The target is DNA polymerase III subunit delta from Alphaproteobacteria.

Target sequence: MSELFSLVAELRRPRLLIRAARAGLQEYNRNRDLKRLTRLADAPSPDRALRLLIEEEARIEATRKAGEAGYSLSRHIELLIAMMGELRLLPRPNGA

Starting nanobody, numbered sequentially along the chain: DVQLVESGGGLVQPGGSLRLSCAYSGSTSGISSMDWYRQAPGKERELVAGIQLGNSGGADSTNYADSVKGRFTISRDSAKNTVYLQMNSLKPEDTAVYYCNALLVGDTSFAVYWGQGTQVTVSS

Computed backbone of the complex, before any changes:
């Protein structure tokens, strides 16, 4: 749980991607978007969704840094949008 | 880092009103949005209301869950570094712990911070 907040907070991505993702967050709908992004039948829990999104985003980031012709800007932005959206839903750690 | 402190919760009768406050402090210049969530016993946390902070010349925008539209209002007082949730016409099903969070979007990064929560109980 808390490691997911830290993992995401450590990510660094180009400004254009971060700004595009922030702009798209208002239109994010987890029930519509997560099935497509995770290829699951139903939207998973925020914890599971975020773990899957982090993994896939890391793969796409590697293709971007390598300059691969198959890199999809739109898919990368969609993944970052979903990561922001799911991070807002992640239950906070147990405490007080 | 950003710290968030919720207050204003309590016990109220059906039909009553409460105003929740979320005071934010720390490195707050990157705050892009602030939201209220709630979690009732045995249920998943759900979005209640959100406010997307406008630029210096732009207005904030807001959104609400269908279950609270017309009854709850989110607002911001930037001079007091506080976001409010005005809750009117309260119902027993509004009983939950209410949390605020903040999405920070920097140039190359993003993060979310949560408050500790404040209990709202609607009971006759």
């Amino acid at each position: 749980m808390s490691e997911l907040f830290s993992l995401v907070a450590e990510l660094r991505r180009p400004r254009l991607l971060i700004r595009a993702a922030r702009a798209g967050l208002q239109e994010y709908n987890r029930n519509r978007d997560l099935k497509r992004l995770t290829r699951l039948a139903d939207a998973p829990s925020p914890d599971r969704a975020l773990r899957l999104l982090i993994e896939e985003e890391a793969r796409i980031e590697a293709t971007r840094k390598a300059g691969e012709a198959g890199y999809s800007l739109s898919r990368h932005i969609e993944l970052l949008i979903a990561m922001m959206g799911e991070l807002r839903l992640l239950p906070r750690p147990n405490g007080a | 880092d950003v710290q968030l402190v919720e207050s204003g919760g309590g016990l109220v009768q059906p039909g009553g009103s409460l105003r929740l406050s979320c005071a934010y402090s720390g490195s707050t210049s990157g705050i892009s949005s602030m939201d209220w969530y709630r979690q009732a016993p045995g249920k998943e946390r759900e979005l209640v209301a959100g406010i997307q902070l406008g630029n210096s010349g732009g207005a904030d925008s807001t959104n609400y869950a269908d279950s609270v539209k017309g009854r709850f209002t989110i607002s911001r007082d930037s001079a007091k570094n506080t976001v409010y949730l005005q809750m009117n016409s309260l119902k027993p099903e509004d009983t939950a712990v209410y949390y605020c969070n903040a999405l920070l979007v920097g140039d190359t990064s993003f993060a979310v911070y949560w408050g500790q929560g404040t209990q709202v109980t609607v009971s006759s």

All structures and binding effects here are computed predictions, and none has been measured.

Swap in D107F and T108Y, both in CDR3, and the nanobody is predicted to end up a weaker binder. D107 only grazes target R13, R15 and I18, while F107 packs on R15. Y108 keeps the backbone hydrogen bond to target R13 but shifts its packing to P14 and R15. Aromatic rings may be a poor trade for small polar groups beside these arginines. The starting design remains the running best.

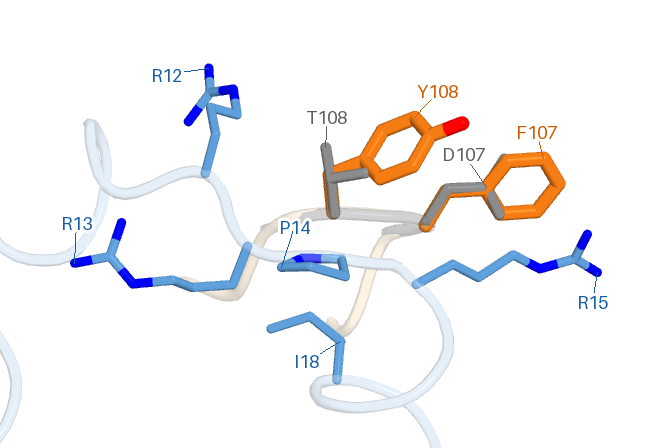
D107F and T108Y near target R13, P14 and R15, with old side chains gray, new ones orange and target residues blue. In every panel, a dashed line is a polar contact in that particular model; a bond that most other predictions lack is treated as absent in the text.

The S33A/N55E mutant's predicted grip on the target is tighter than before. Neither original residue makes a steady contact. A33, in CDR1, now brushes target R88, and E55, in CDR2, packs on target R22, where its negative charge plausibly helps. Binder Q52 also gains target Q26, while binder R45 loses P91. Both edits enter the running best.

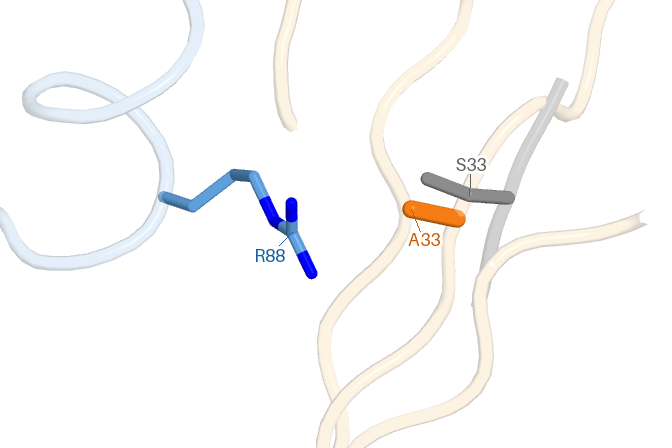
S33A beside target R88.

Mutant E55Q/F110V/A111L, modelled against the target: a large loss in affinity. No reliable pose emerges. In the running best, CDR3's F110 lies on a hydrophobic patch of target V8, I18, M83, M84 and L87, and A111 touches target A9. Valine would cover less of that patch, but the bulkier L111 and the lost charge beside target R22 are also suspects.

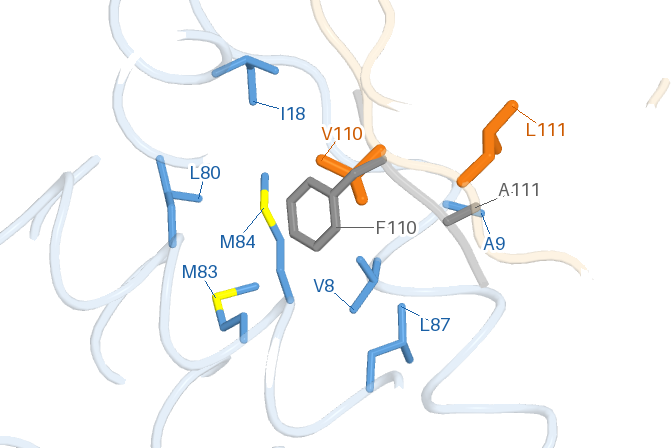
F110V and A111L among target V8, A9, I18, M83, M84 and L87.

Swap in L103F and D107G, and the nanobody is expected to bind much like the running best. In CDR3, L103 packs on target R88, and the larger F103 also reaches R22, L25 and M84. G107, however, gives up the salt bridge that D107 now makes with target R15, and binder S32, Y37 and Q52 lose some packing. Gains and losses may cancel, and neither edit is kept.

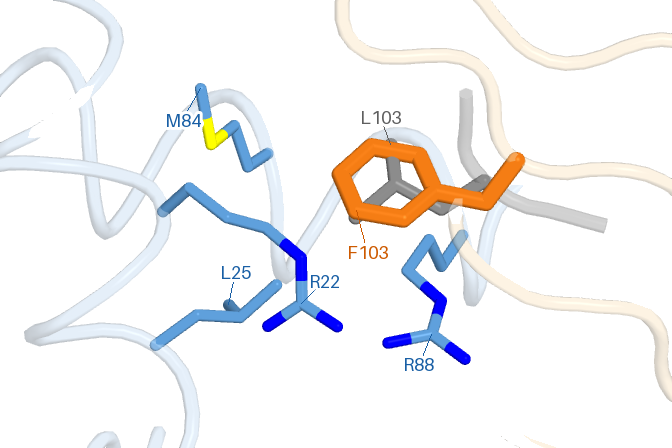
L103F with target R22, L25, M84 and R88.

The V105L/A111I mutant's computed grip is far looser than before. The model cannot place it with confidence. In the running best, CDR3's V105 packs against target R22 and M84, and A111 against A9. Both edits add hydrophobic bulk, so crowding at either site is a possible cause.

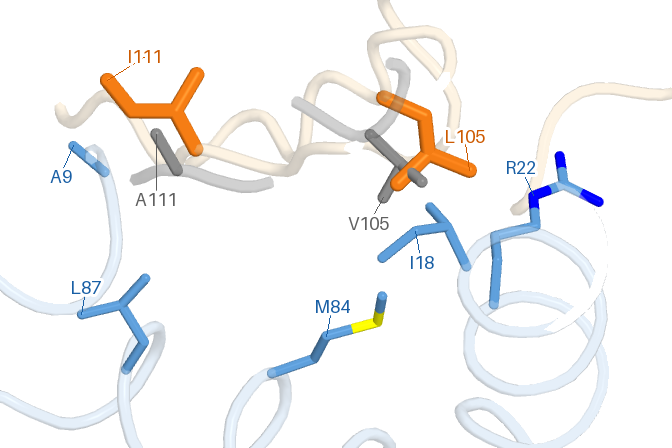
V105L and A111I near target A9, R22 and M84.

Mutant S32L/L53I/F110W, set against the target: a large predicted loss in affinity. Its pose is uncertain. Leucine cannot replace the side-chain hydrogen bond from CDR1's S32 to target R22, and branched isoleucine might disturb the backbone bond from CDR2's L53 to that same arginine. Tryptophan may also be too large for the patch under F110.

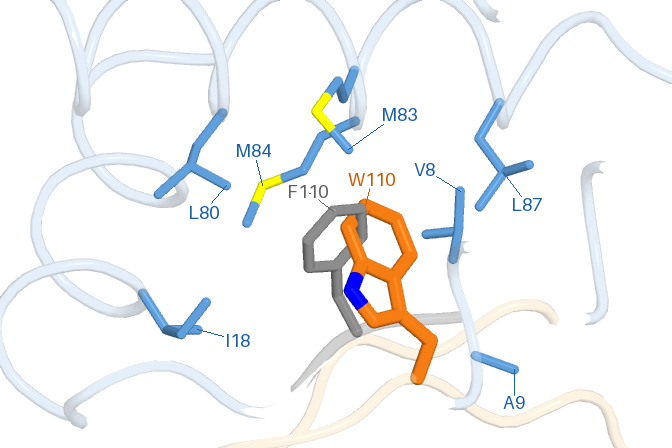
F110W against target V8, I18, M83, M84 and L87.

Swap in D35P, L53P and A111P, and predicted binding stays about level with the running best. CDR1's D35 loses its salt bridge to target R88, L53 its backbone bond to R22, and A111 its packing on A9. None of the prolines makes a steady contact. The pose shifts, taking binder S32 off target R22 and bringing framework Y37 to target F5, L90 and P93. This new seating may compensate, but the edits are not kept.

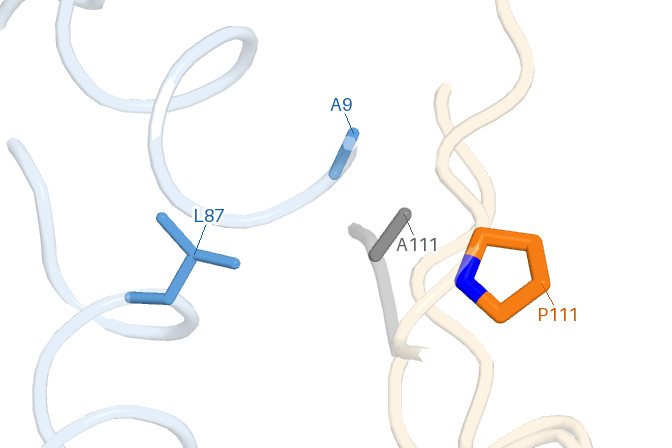
A111P near target A9 and L87.

The S32D/E55S mutant's modelled grip is much looser than before. D32 turns a hydrogen bond with target R22 into a salt bridge, but S55 no longer reaches that arginine. Binder L53 also loses its backbone bond to R22, and V105 its packing on target M84. The position of the acid around R22 seems to matter, since a new salt bridge does not offset these losses.

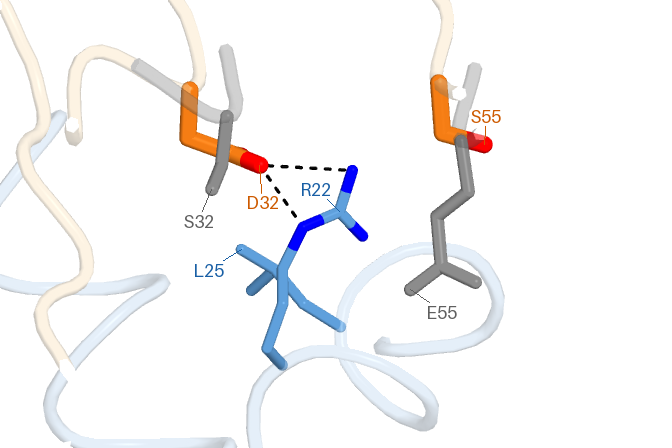
S32D and E55S around target R22 and L25.

Mutant D35E/G106A/D107E, modelled against the target: a steep drop in affinity. Both lengthened acids keep their salt bridges, E35 to target R88 and E107 to R15, and add packing. A106, like the glycine, only skims target I18. Yet binder L53 and N101 lose their hydrogen bonds to R22 and R88, and V105 leaves M84. Longer acids or a less flexible CDR3 may nudge these neighbors out of place.

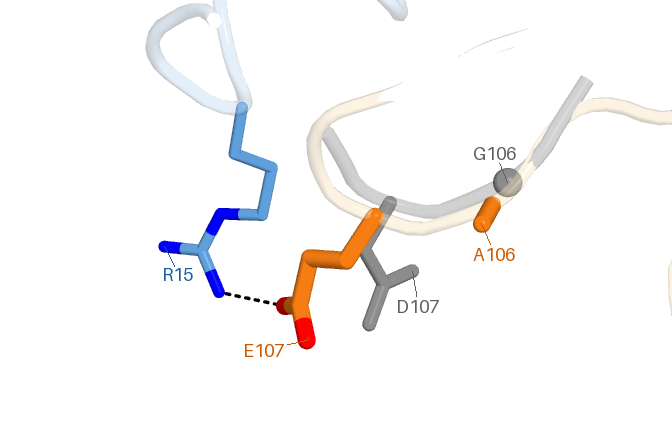
G106A and D107E near target R15.

Swap in F110T and V112Q, and the nanobody ends up a far weaker binder in the prediction. No dependable pose is found. F110 normally covers the hydrophobic patch, and V112, further along CDR3, packs on target F5, L87 and R88. Polar side chains probably suit this largely nonpolar surface poorly.

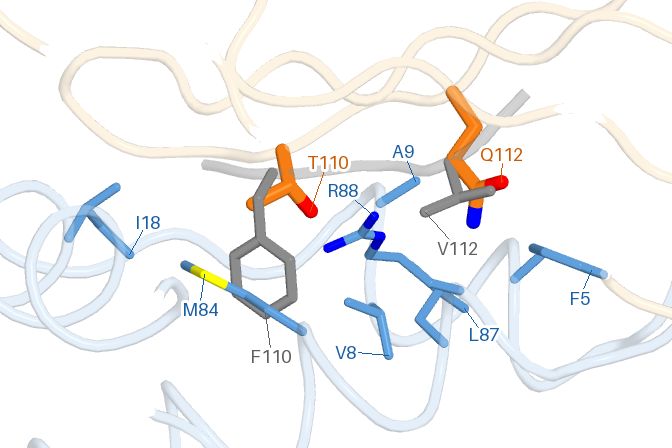
F110T and V112Q near target F5, V8, I18, M84, L87 and R88.

The V105R/S109T mutant's predicted grip is far looser than before. Its placement is unresolved. R105 would put a long, positive side chain where valine meets target R22 and M84, inviting repulsion and crowding. T109 adds only a methyl group where serine packs on target R12, though its effect cannot be separated out.

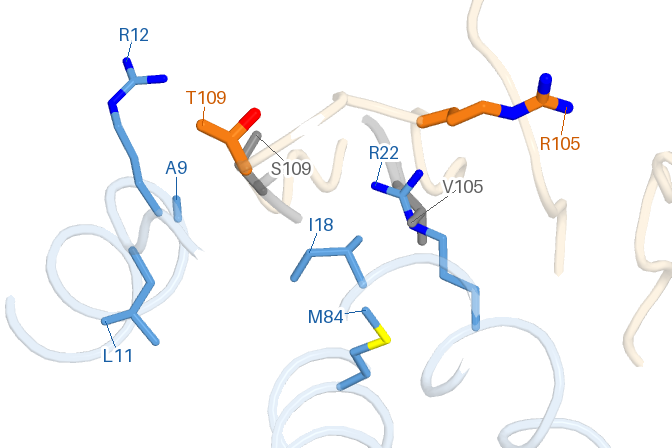
V105R and S109T near target R12, R22 and M84.

Mutant Q52F/L53R/E55D, computed against the target: essentially no change in affinity. In CDR2, F52 extends glutamine's packing on target Q26 to R22 and L25. R53 retains the backbone bond to R22, D55 still packs on it, and binder S61 gains a hydrogen bond to Q26. The contacts do not explain why these additions bring no gain, and the running best stands.

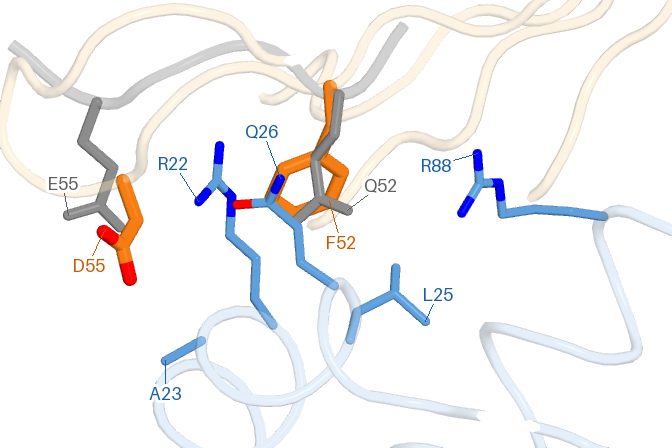
Q52F and E55D near target R22, L25 and Q26.

Swap in N101I, D107Y and F110Y, and the nanobody is predicted to bind far more weakly. The model settles on no trustworthy pose. These CDR3 edits remove the amide that hydrogen bonds to the backbone of target R88 and the acid that pairs with R15, and they bring a hydroxyl to the hydrophobic patch. Any of these could contribute.

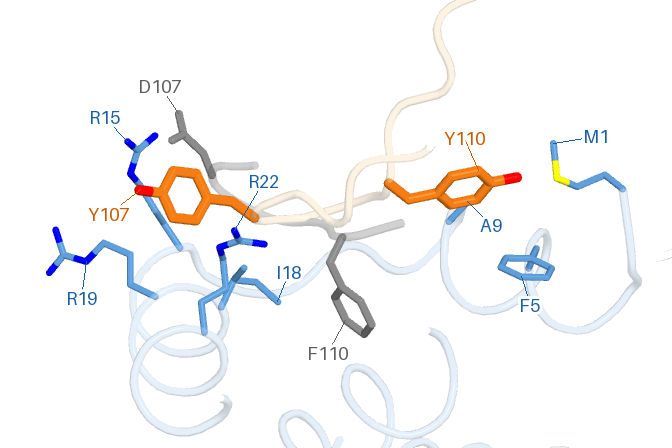
D107Y and F110Y near target F5, A9, R15 and I18.

The Q52V/L53R/V112L mutant's expected grip is tighter than before. V52 adds target L25 to its packing on Q26, and L112 meets target F5, L87 and R88 as valine does. R53 keeps the backbone bond to R22 despite their like charges. Framework R45 gains hydrogen bonds to the backbone of target L89 and L90, and binder A59 bonds to Q26, while N101 loses its bond to R88 and Y37 its packing on L89. Better hydrophobic fit may help, although no edit is isolated. All three join the running best.

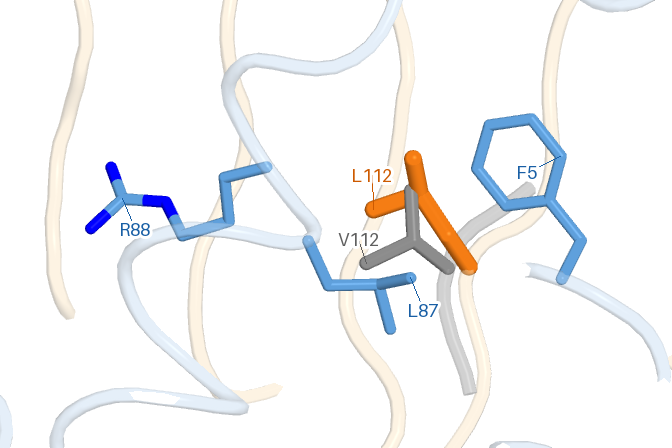
V112L against target F5, L87 and R88.

Mutant F110V/A111M, modelled against the target: a loss in affinity. A pose survives, showing that V110 retains only target M84 from phenylalanine's patch. M111 loses alanine's contact with target A9, and binder L103 and L112 shed packing on M84 and R88, respectively. The uncovered patch is a likely cause, and the edits are dropped.

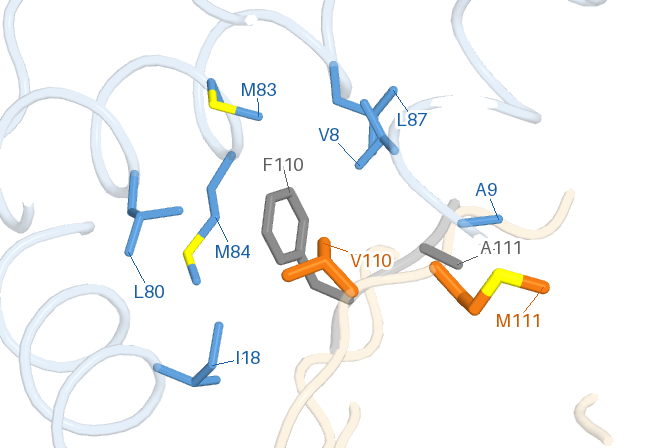
F110V and A111M with target V8, A9, I18, M83, M84 and L87.

Swap in M34V and L104W, and the nanobody ends up a stronger predicted binder. M34, in CDR1, barely reaches target R88, V34 makes no steady contact, and neither residue at CDR3 position 104 makes one. Binder Q116 now bonds to target R92 through its backbone, while R45 loses L90 and A111 loses A9. The contacts do not explain the gain, which may come from loop shape. Both edits are kept.

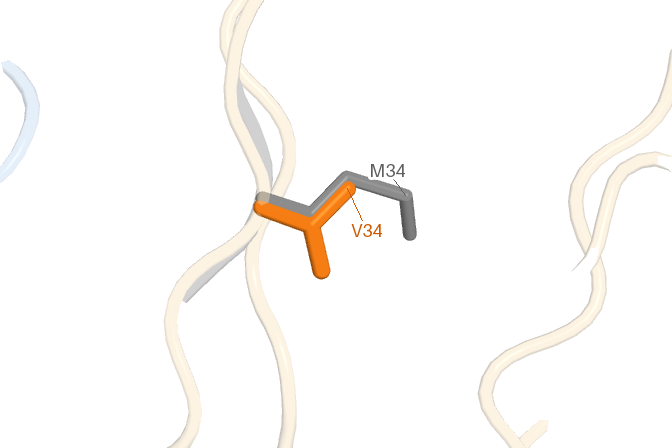
M34V, with no target residue close enough to be drawn.

The best design overall carries S33A, M34V, Q52V, L53R, N55E, L104W and V112L. It is predicted to bind far better than the start, with a confidently modelled interface.

Final sequence: DVQLVESGGGLVQPGGSLRLSCAYSGSTSGISAVDWYRQAPGKERELVAGIVRGESGGADSTNYADSVKGRFTISRDSAKNTVYLQMNSLKPEDTAVYYCNALWVGDTSFALYWGQGTQVTVSS

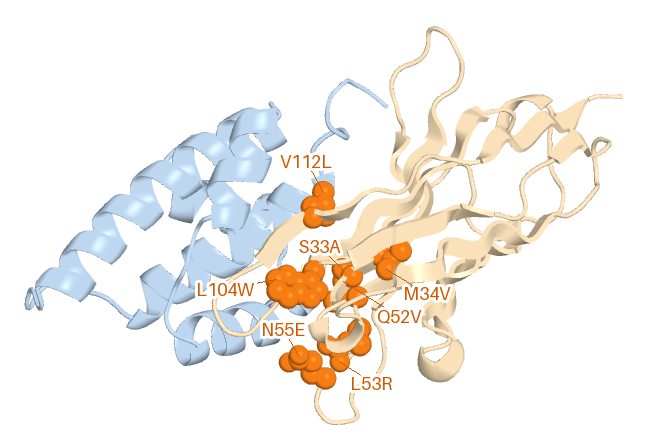
The final complex, with the target pale blue, the binder pale orange and side chains that differ from the start as orange spheres.

The predictions favor a hydrophobic CDR3 on the target's helices. Phenylalanine at binder 110 covers target V8, I18, M83, M84 and L87, flanked by L112 on F5 and L87, V105 on R22 and M84, and L103 on M84 and R88. Every mutant replacing F110 or V105 fares worse, though always with other edits present.

Around this core, the predictions favor well-placed polar partners for the target's arginines: binder S32 and E55 for R22, and D35 for R88. Binder V52 supplies nonpolar packing on target L25 and Q26. Backbone hydrogen bonds tie binder 53 to target R22 and 108 to R13, while framework Y37, R45, Y99 and W114 hold the target's stretch from R88 to P93.

The modelled results argue against smaller, larger or polar replacements at binder 110, a polar residue at 112, and bulky side chains at 105 or 111. Extra packing or a new salt bridge is no guarantee of a predicted gain, especially when neighboring contacts are lost.